On ribosome modulation factor from Pseudomonas, the surface that the binder comes to cover is made of helical segments and neighboring loops. It mixes aromatic and aliphatic side chains with arginines and small polar residues. The binder is a nanobody (VHH) of 112 residues, numbered sequentially along the chain and not by an antibody scheme.

Target sequence: MAVDLPIPAPSGFDCWNRSLQGAFKKGVLAFLDGKPVSDCPYRDKRKDDGRLSWSRSYITAWHSGYQHCQRQQEAASE

Starting design: EVQLVESGGGLVQAGGSLRLSCVASGIGSLMLMNAWYRQPPGNERDWVATIDIDDTSYADSVKGRFTVSRDNAKNTLYLQMNSLEPEDTATYYCWDMFNSIWGQGTLVTVSS

In silico complex, binder last:
């Protein structure tokens, strides 16, 4: 059962991990509320050596949601 | 369902180069957060490189020799491996974080 979005979801969103869907949605909502990208609530909790981690994946999901929404609004205004 | 298929592995002499490819196909194949791992014979799977939107990272053992890249129009992840050493011998795996899937792996053998 996929998380509901206030904008059209990206292709394959329903197949993602539900927690990543939630983080993506928070990014969408942050953009719609006019918040800056620095408002991302997620932090990588491990000493970062560049490898993928679940905590880092929430950051990526949030930014992807923010950017997805931003790109859709930019396309509509052109 | 997303599937990942690696290719480009083979036998190469030390000092040589190979380019590995990982093609994503199926519903949900959009690549956002991907990595290469490798499993040397008789050892655990080790992280090699990560690509995340526009950011890349490398394990210390491969920095300067390996380059990860992605072509989102082709849903393809690449690993360019230069200056190969016998210690690079392993099965190389592609990983997609958002879909939580691995490829089947491609074997790289570096002979001295």
């Amino acid at each position: 059962m996929a998380v509901d979005l206030p904008i059209p979801a990206p292709s394959g969103f329903d197949c993602w991990n539900r927690s990543l869907q939630g983080a993506f949605k928070k990014g969408v909502l942050a953009f719609l509320d006019g918040k800056p990208v620095s408002d991302c609530p997620y932090r990588d909790k491990r000493k970062d050596d560049g490898r993928l981690s679940w905590s880092r994946s929430y950051i990526t999901a949030w930014h992807s949601g923010y950017q997805h929404c931003q790109r859709q609004q930019e396309a509509a205004s052109e | 369902e997303v599937q990942l298929v690696e290719s480009g592995g083979g036998l190469v002499q030390a000092g040589g180069s190979l380019r590995l490819s990982c093609v994503a196909s199926g519903i949900g194949s959009l690549m956002l957060m991907n990595a290469w791992y490798r499993q040397p014979p008789g050892n655990e799977r080790d992280w090699v490189a990560t690509i995340d939107i526009d950011d890349t990272s490398y394990a210390d053992s491969v920095k300067g020799r390996f380059t990860v890249s992605r072509d989102n129009a082709k849903n393809t992840l690449y690993l360019q491996m230069n200056s190969l050493e016998p210690e690079d011998t392993a099965t190389y795996y592609c990983w997609d974080m958002f879909n939580s899937i691995w490829g089947q792996g491609t074997l790289v053998t570096v002979s001295s």

All structures and outcomes here come from computational prediction and assessment of the interface, not from measurement. Each mutant is made from, and compared with, the best design so far, called the reference. The first reference is the starting design, which the calculation cannot place reliably on the target.

## Mutant 1: S29K

S29K puts a long, positively charged side chain in place of a CDR1 serine with no known target partner. The replacement is predicted to impair binding. The mutant has no reliable placement either, so no contact explains the loss, and the starting design remains the reference.

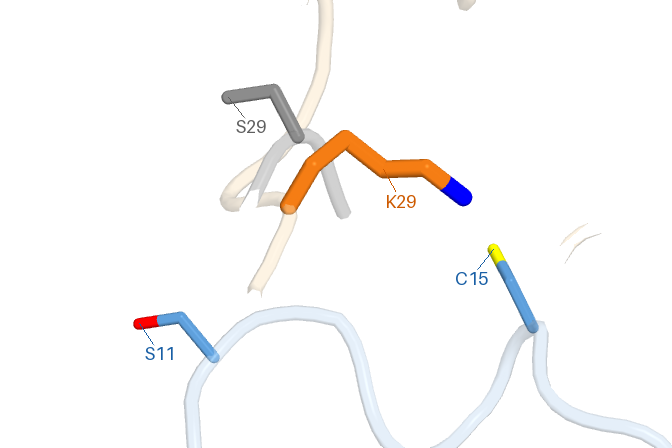
S29K with target S11 and C15; in the close-ups the old side chain is gray, the new one orange and the target's residues blue. Each close-up shows one of several predicted models, with close polar atoms joined by dashes; only those that persist from model to model count as bonds in the text.

## Mutant 2: L32W and M33Y

Adjacent CDR1 residues, neither with assignable contacts, become aromatic through L32W and M33Y. The calculation disfavors the pair. The added rings do not settle the nanobody on the target, and their separate effects cannot be told apart. Neither is kept.

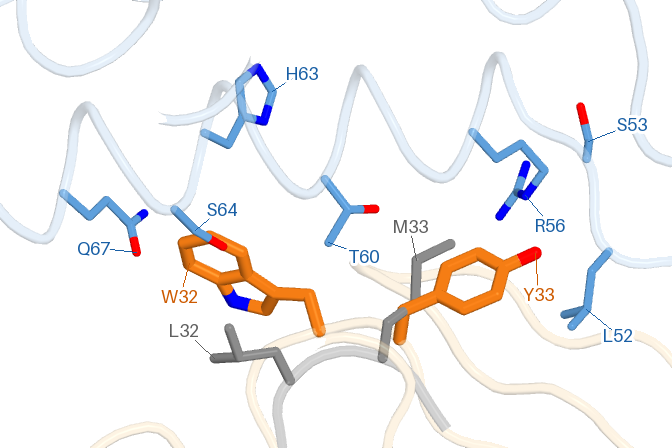
M33Y and L32W with target L52, S53, R56, T60, H63, S64 and Q67.

## Mutant 3: D55W and S57L

In the binder's CDR2, D55W and S57L exchange small polar residues, whose partners are unknown, for hydrophobic ones. The result is a predicted loss. The binding mode stays undefined and offers no structural reason, and the reference is unchanged.

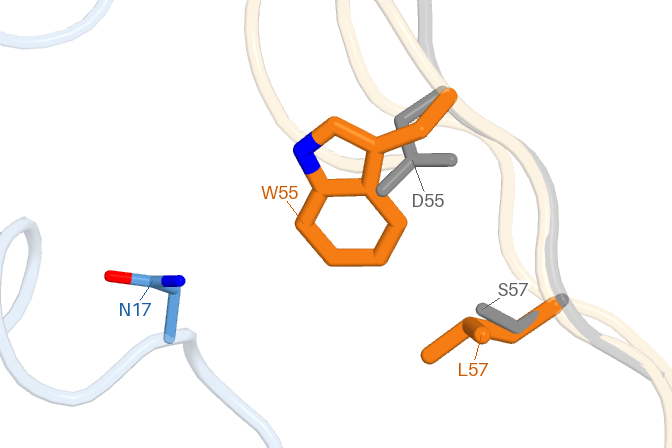
D55W and S57L with target N17, the old binder superposed on the new pose.

## Mutant 4: N34F and S100W

N34F in CDR1 and S100W in CDR3 bring large rings to polar positions with no established contacts. This mutant is expected to be a weaker binder than the starting design and is set aside. Its position on the target is too uncertain to interpret.

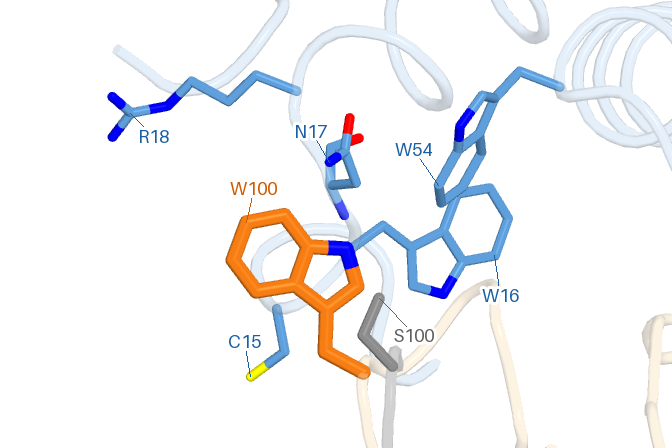
S100W with target C15, W16, N17, R18 and W54.

## Mutant 5: G28Y and D52F

G28Y replaces a flexible CDR1 glycine, while D52F removes a negative charge from CDR2. Neither original residue can yet be matched to a target partner. Together the replacements are predicted to be deleterious. The complex remains unresolved, leaving the cause open, and both are dropped.

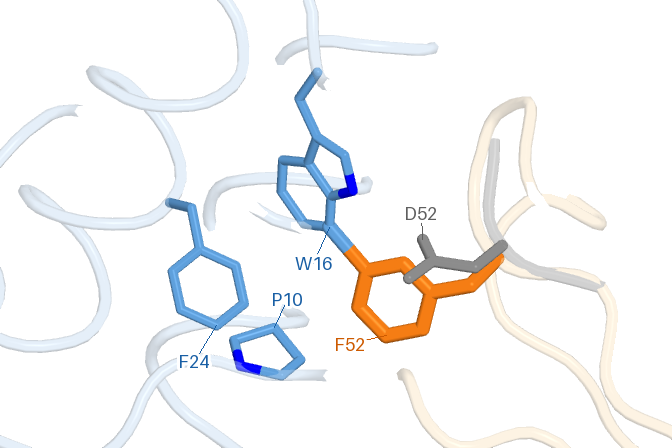
D52F with target P10, W16 and F24, the old binder overlaid on the new pose.

## Mutant 6: G28S

The same glycine, still without known contacts, gains only a small polar side chain in G28S. The calculation disfavors this replacement, and G28 stays. Both mutants at this position would fit a loop that needs glycine's backbone freedom, but without a trustworthy complex that inference is weak.

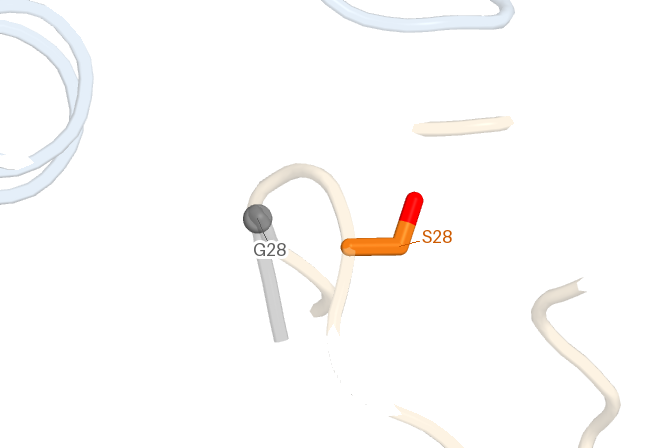
G28S, with the old binder superposed on the new pose and no target residue near enough to draw.

## Mutant 7: L32E and D55L

L32E adds an acid to CDR1 and D55L takes one from CDR2, at positions with no defined partners. Binding is predicted to suffer. No dependable arrangement emerges to explain why, and the starting design is still the reference.

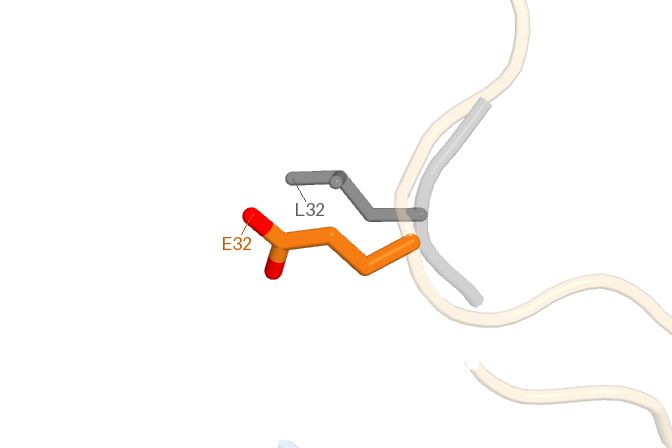
L32E, with the old binder overlaid on the new pose and no target residue within drawing range.

## Mutant 8: M33Y and N99I

M33Y in CDR1 is now paired with N99I, which turns a CDR3 amide into a branched hydrophobic side chain. Neither old residue has assignable contacts. The predicted gain is large, and this mutant becomes the reference.

The nanobody now takes a defined position. Binder Y33 lies against target L52, R56 and S57 and hydrogen-bonds to the backbone of target S53, while binder I99 meets target C15 and W16. Tyrosine plausibly suits its site by offering both a flat nonpolar face and a hydroxyl. M33Y did not help alongside L32W, however, so the credit belongs to the present pair.

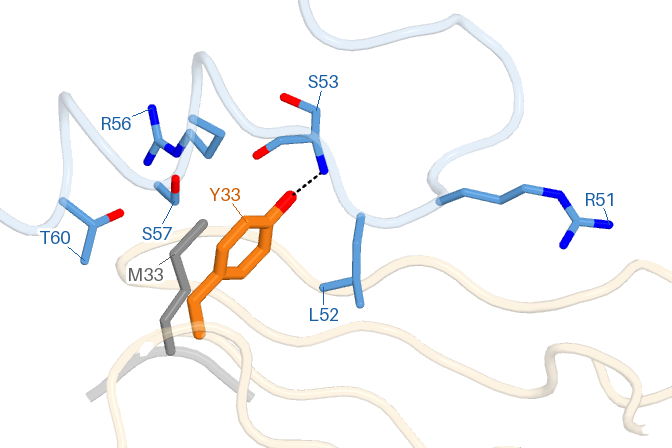
M33Y with target R51, L52, S53, R56, S57 and T60.

## Mutant 9: Y33A and S57D

Y33A removes the side chain that engages target L52, S53, R56 and S57. S57D places an acid at the binder's own S57, which rests on target G50. The combination is predicted to impair binding and is not retained.

Binder D57 still reaches target G50, but A33 only grazes target L52 and the hydrogen bond is gone. Binder A35 and W95 also lose their hold on that leucine. This suggests that the tyrosine organizes the surrounding packing, although a cost from the acid is not excluded.

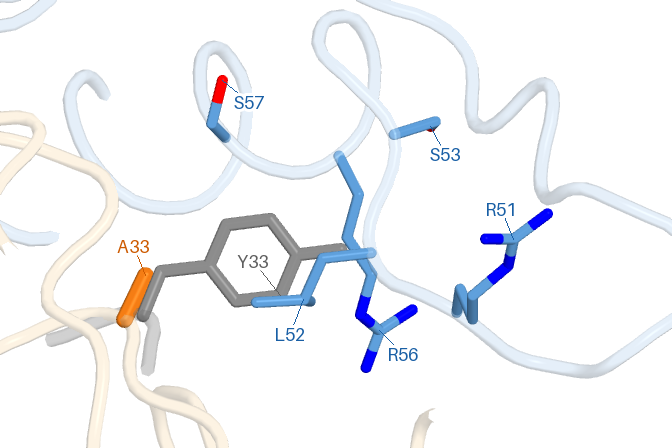
Y33A with target R51, L52, S53, R56 and S57.

## Mutant 10: A35F and D52A

Binder A35 sits against target L52, and binder D52 forms a salt bridge with target R56. A35F enlarges the first and D52A strips the charge from the second. The calculation strongly disfavors this mutant, which no longer has a reliable placement. A ring may not fit where a methyl group sat, and alanine cannot pair with arginine; either could be responsible. The reference stands.

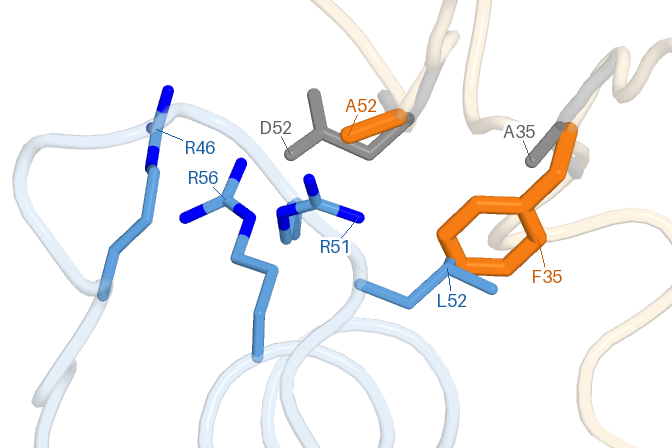
A35F and D52A with target R46, R51, L52 and R56, the mutant superposed on the earlier design's pose.

## Mutant 11: L32I and F98W

L32I shifts the branch point of a leucine that touches target W16. F98W enlarges a CDR3 ring lodged among target W16, L20, T60 and A61, at a residue whose backbone hydrogen-bonds to that of target N17. A large predicted loss follows, and both replacements are discarded. The defined binding mode disappears, which hints that this patch depends on shape as well as hydrophobicity, without showing which change matters.

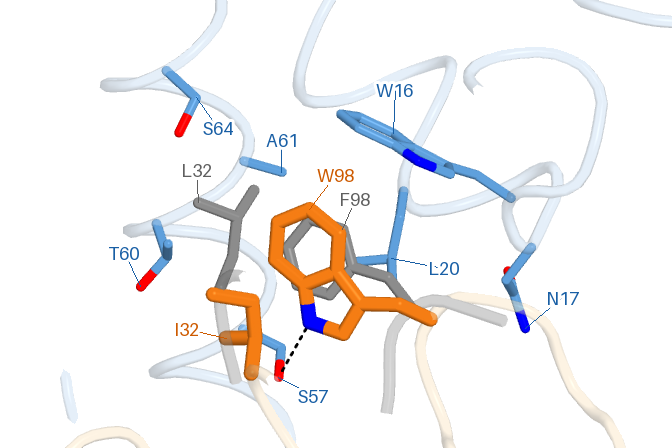
F98W and L32I with target W16, N17, L20, S57, T60, A61 and S64.

## Mutant 12: S57N and I99V

S57N gives an amide to the binder serine beside target G50, and I99V shortens the isoleucine lying on target C15 and W16. The pair is predicted to be beneficial, and both replacements enter the reference.

Binder N57 keeps the contact with target G50, while V99 keeps target C15 but no longer reaches W16. With no new partner for either residue, the contacts do not explain the gain, and neither replacement can be credited alone.

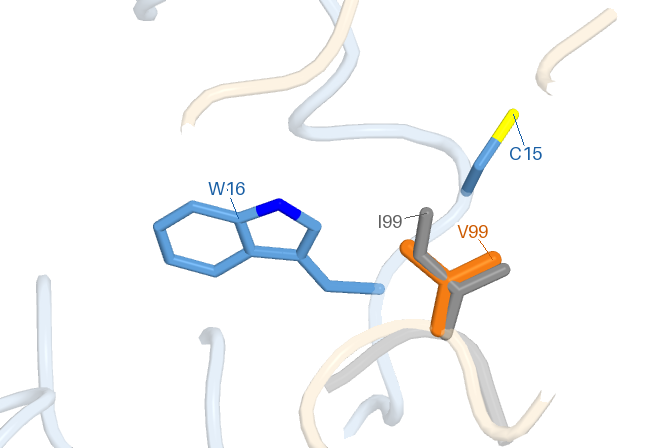
I99V with target C15 and W16.

## Mutant 13: N34L and T50Y

N34L makes a CDR1 residue at the fringe of target L52 hydrophobic. T50Y replaces a CDR2 threonine that touches the same leucine and hydrogen-bonds to the backbone of target G50. The mutant is expected to be a much weaker binder and is not carried forward.

Its placement becomes uncertain. Tyrosine probably cannot reproduce threonine's short-range hydrogen bond and may crowd the target loop, though N34L could also disturb the binder's own structure.

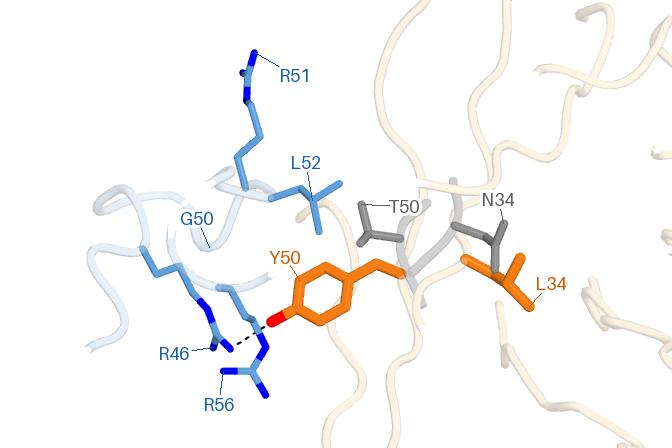
T50Y and N34L with target R46, G50, R51, L52 and R56.

## Mutant 14: D54F

D54F puts an aromatic ring in place of a CDR2 aspartate that has no consistent contact with the target. This single replacement is strongly favored by the calculation and joins the reference.

Binder F54 lies against target R56, I59 and H63, and neighboring binder D55 gains a salt bridge to R56. The ring likely covers helix surface that aspartate left unused, since isoleucine, histidine and the long arginine side chain all make good partners for phenylalanine. Removing an acid from a very acidic loop may also help D55 settle by the arginine.

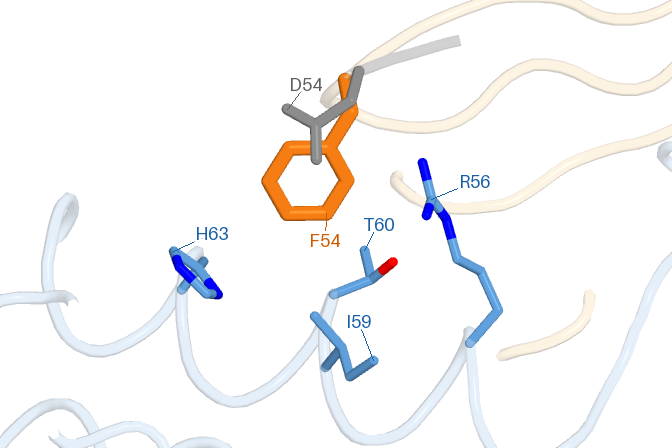
D54F with target R56, I59, T60 and H63.

## Mutant 15: F98W

F98W now comes alone. In the reference, binder F98 contacts target W16, L20, S57, T60 and A61 and shares a backbone hydrogen bond with target N17. The replacement is predicted to impair binding severely, so F98 stays.

Binder W98 preserves most of these contacts and even hydrogen-bonds to target S57, but binder L32 loses target W16 and S64. The larger ring seems to fit at its neighbor's expense. That reading also agrees with mutant 11, and shows how a new hydrogen bond can accompany a poorer overall fit.

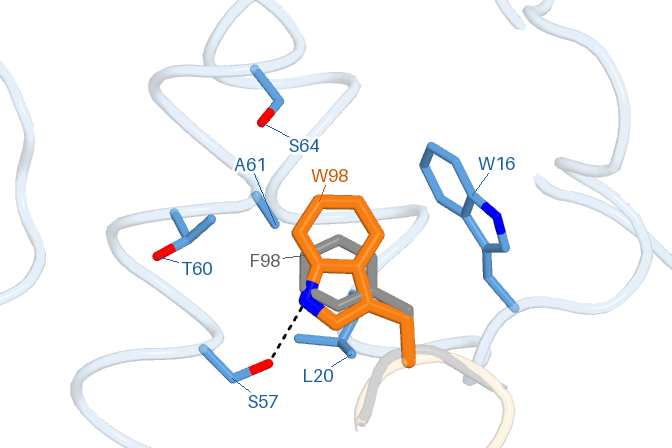
F98W with target W16, L20, S57, T60, A61 and S64.

## Mutant 16: D52E

D52E lengthens by a methylene the binder aspartate that pairs with target R56. The outcome is a predicted loss, and D52 is retained.

Binder E52 forms salt bridges with target R46 and R56 and also leans on R56. Nearby, however, binder I53 loses target H63, and F54 loses target R56 and I59. The longer acid probably displaces the CDR2 tip, giving up packing that the extra charge pair does not repay.

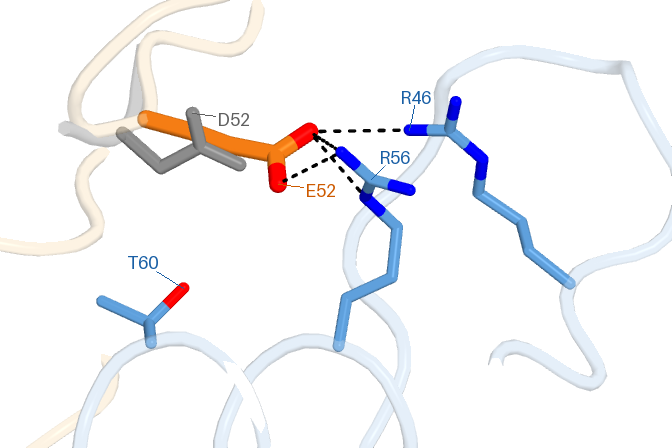
D52E with target R46, R56 and T60.

## Mutant 17: Y33M and F98D

Y33M restores methionine where the binder's tyrosine meets target L52, S53, R56 and S57. F98D substitutes an acid for the ring among target W16, L20, S57, T60 and A61. The pair is predicted to be highly deleterious and is rejected.

The nanobody can no longer be placed with confidence. Burying a charge in a largely nonpolar site is likely costly, and methionine lacks tyrosine's ring and hydroxyl, but the two effects are not separated.

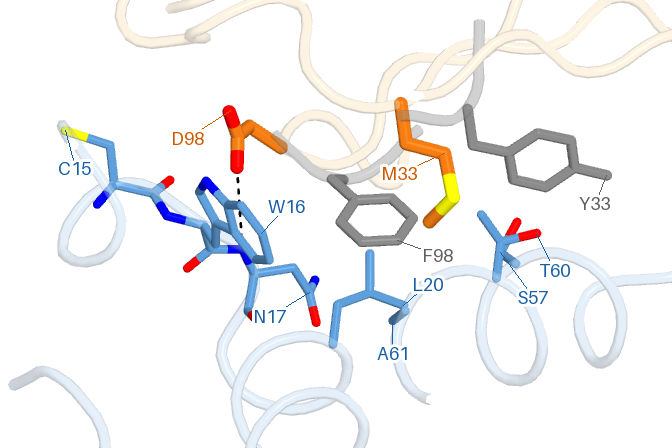
F98D and Y33M with target C15, W16, N17, L20, S57, T60 and A61.

## Mutant 18: S29L and N57D

S29L enlarges a CDR1 serine that just brushes target S11, and N57D charges the binder residue resting on target G50. The combination is predicted to be neutral, so the reference is kept.

Binder L29 contacts target G12, binder L30 gains a backbone hydrogen bond with target S11, and D57 stays on target G50. The new contacts may be worth little, or a cost from the acid may offset them.

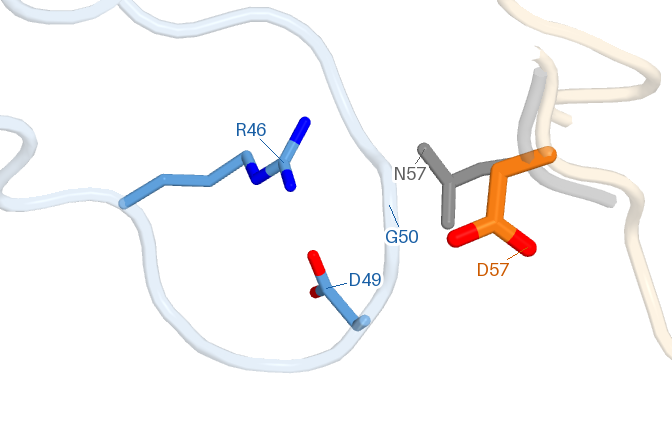
N57D with target R46, D49 and G50.

## The final design and its interface

The best design overall is mutant 14, which differs from the start by M33Y, D54F, S57N and N99V. It is expected to be a much stronger binder than the starting design, and its interface is predicted with confidence.

Final design: EVQLVESGGGLVQAGGSLRLSCVASGIGSLMLYNAWYRQPPGNERDWVATIDIFDTNYADSVKGRFTVSRDNAKNTLYLQMNSLEPEDTATYYCWDMFVSIWGQGTLVTVSS

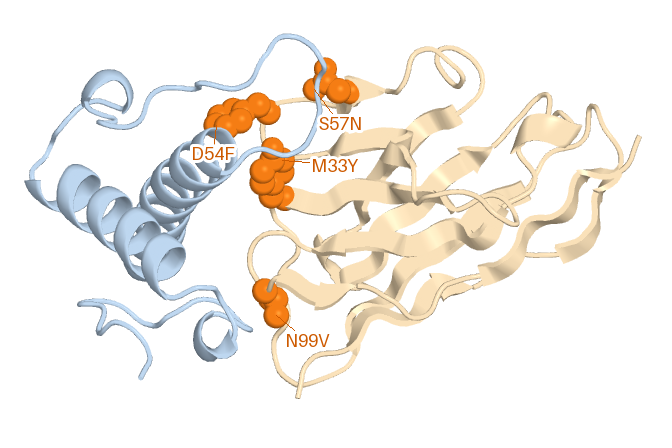
The whole final complex, with the target pale blue, the binder pale orange and the side chains that differ from the start as orange spheres.

The predictions favor aromatic side chains of a fitting size at binder positions 33, 54 and 98. Tyrosine at 33 covers target L52, R56 and S57 while bonding to the S53 backbone. Phenylalanine at 54, the only gain isolated by a single replacement, covers target R56, I59 and H63. Phenylalanine at 98 fits among target W16, L20, T60 and A61, with binder L30, L32 and V99 adding aliphatic contacts around target C15 and W16.

Around these rings, the modelled interface uses aspartates at binder 52 and 55 to pair with target R56. Binder A35, Y37, W95 and M97 surround target L52, while the compact polar T50 and N57 meet target G50.

The predictions argue against enlarging residues that already fit, as in F98W and D52E, where new polar bonds come with lost packing nearby. On the less direct evidence of paired replacements, they also disfavor bulky rings at binder 35 and 50, removal of the ring at 33 or the acid at 52, and a negative charge at 98.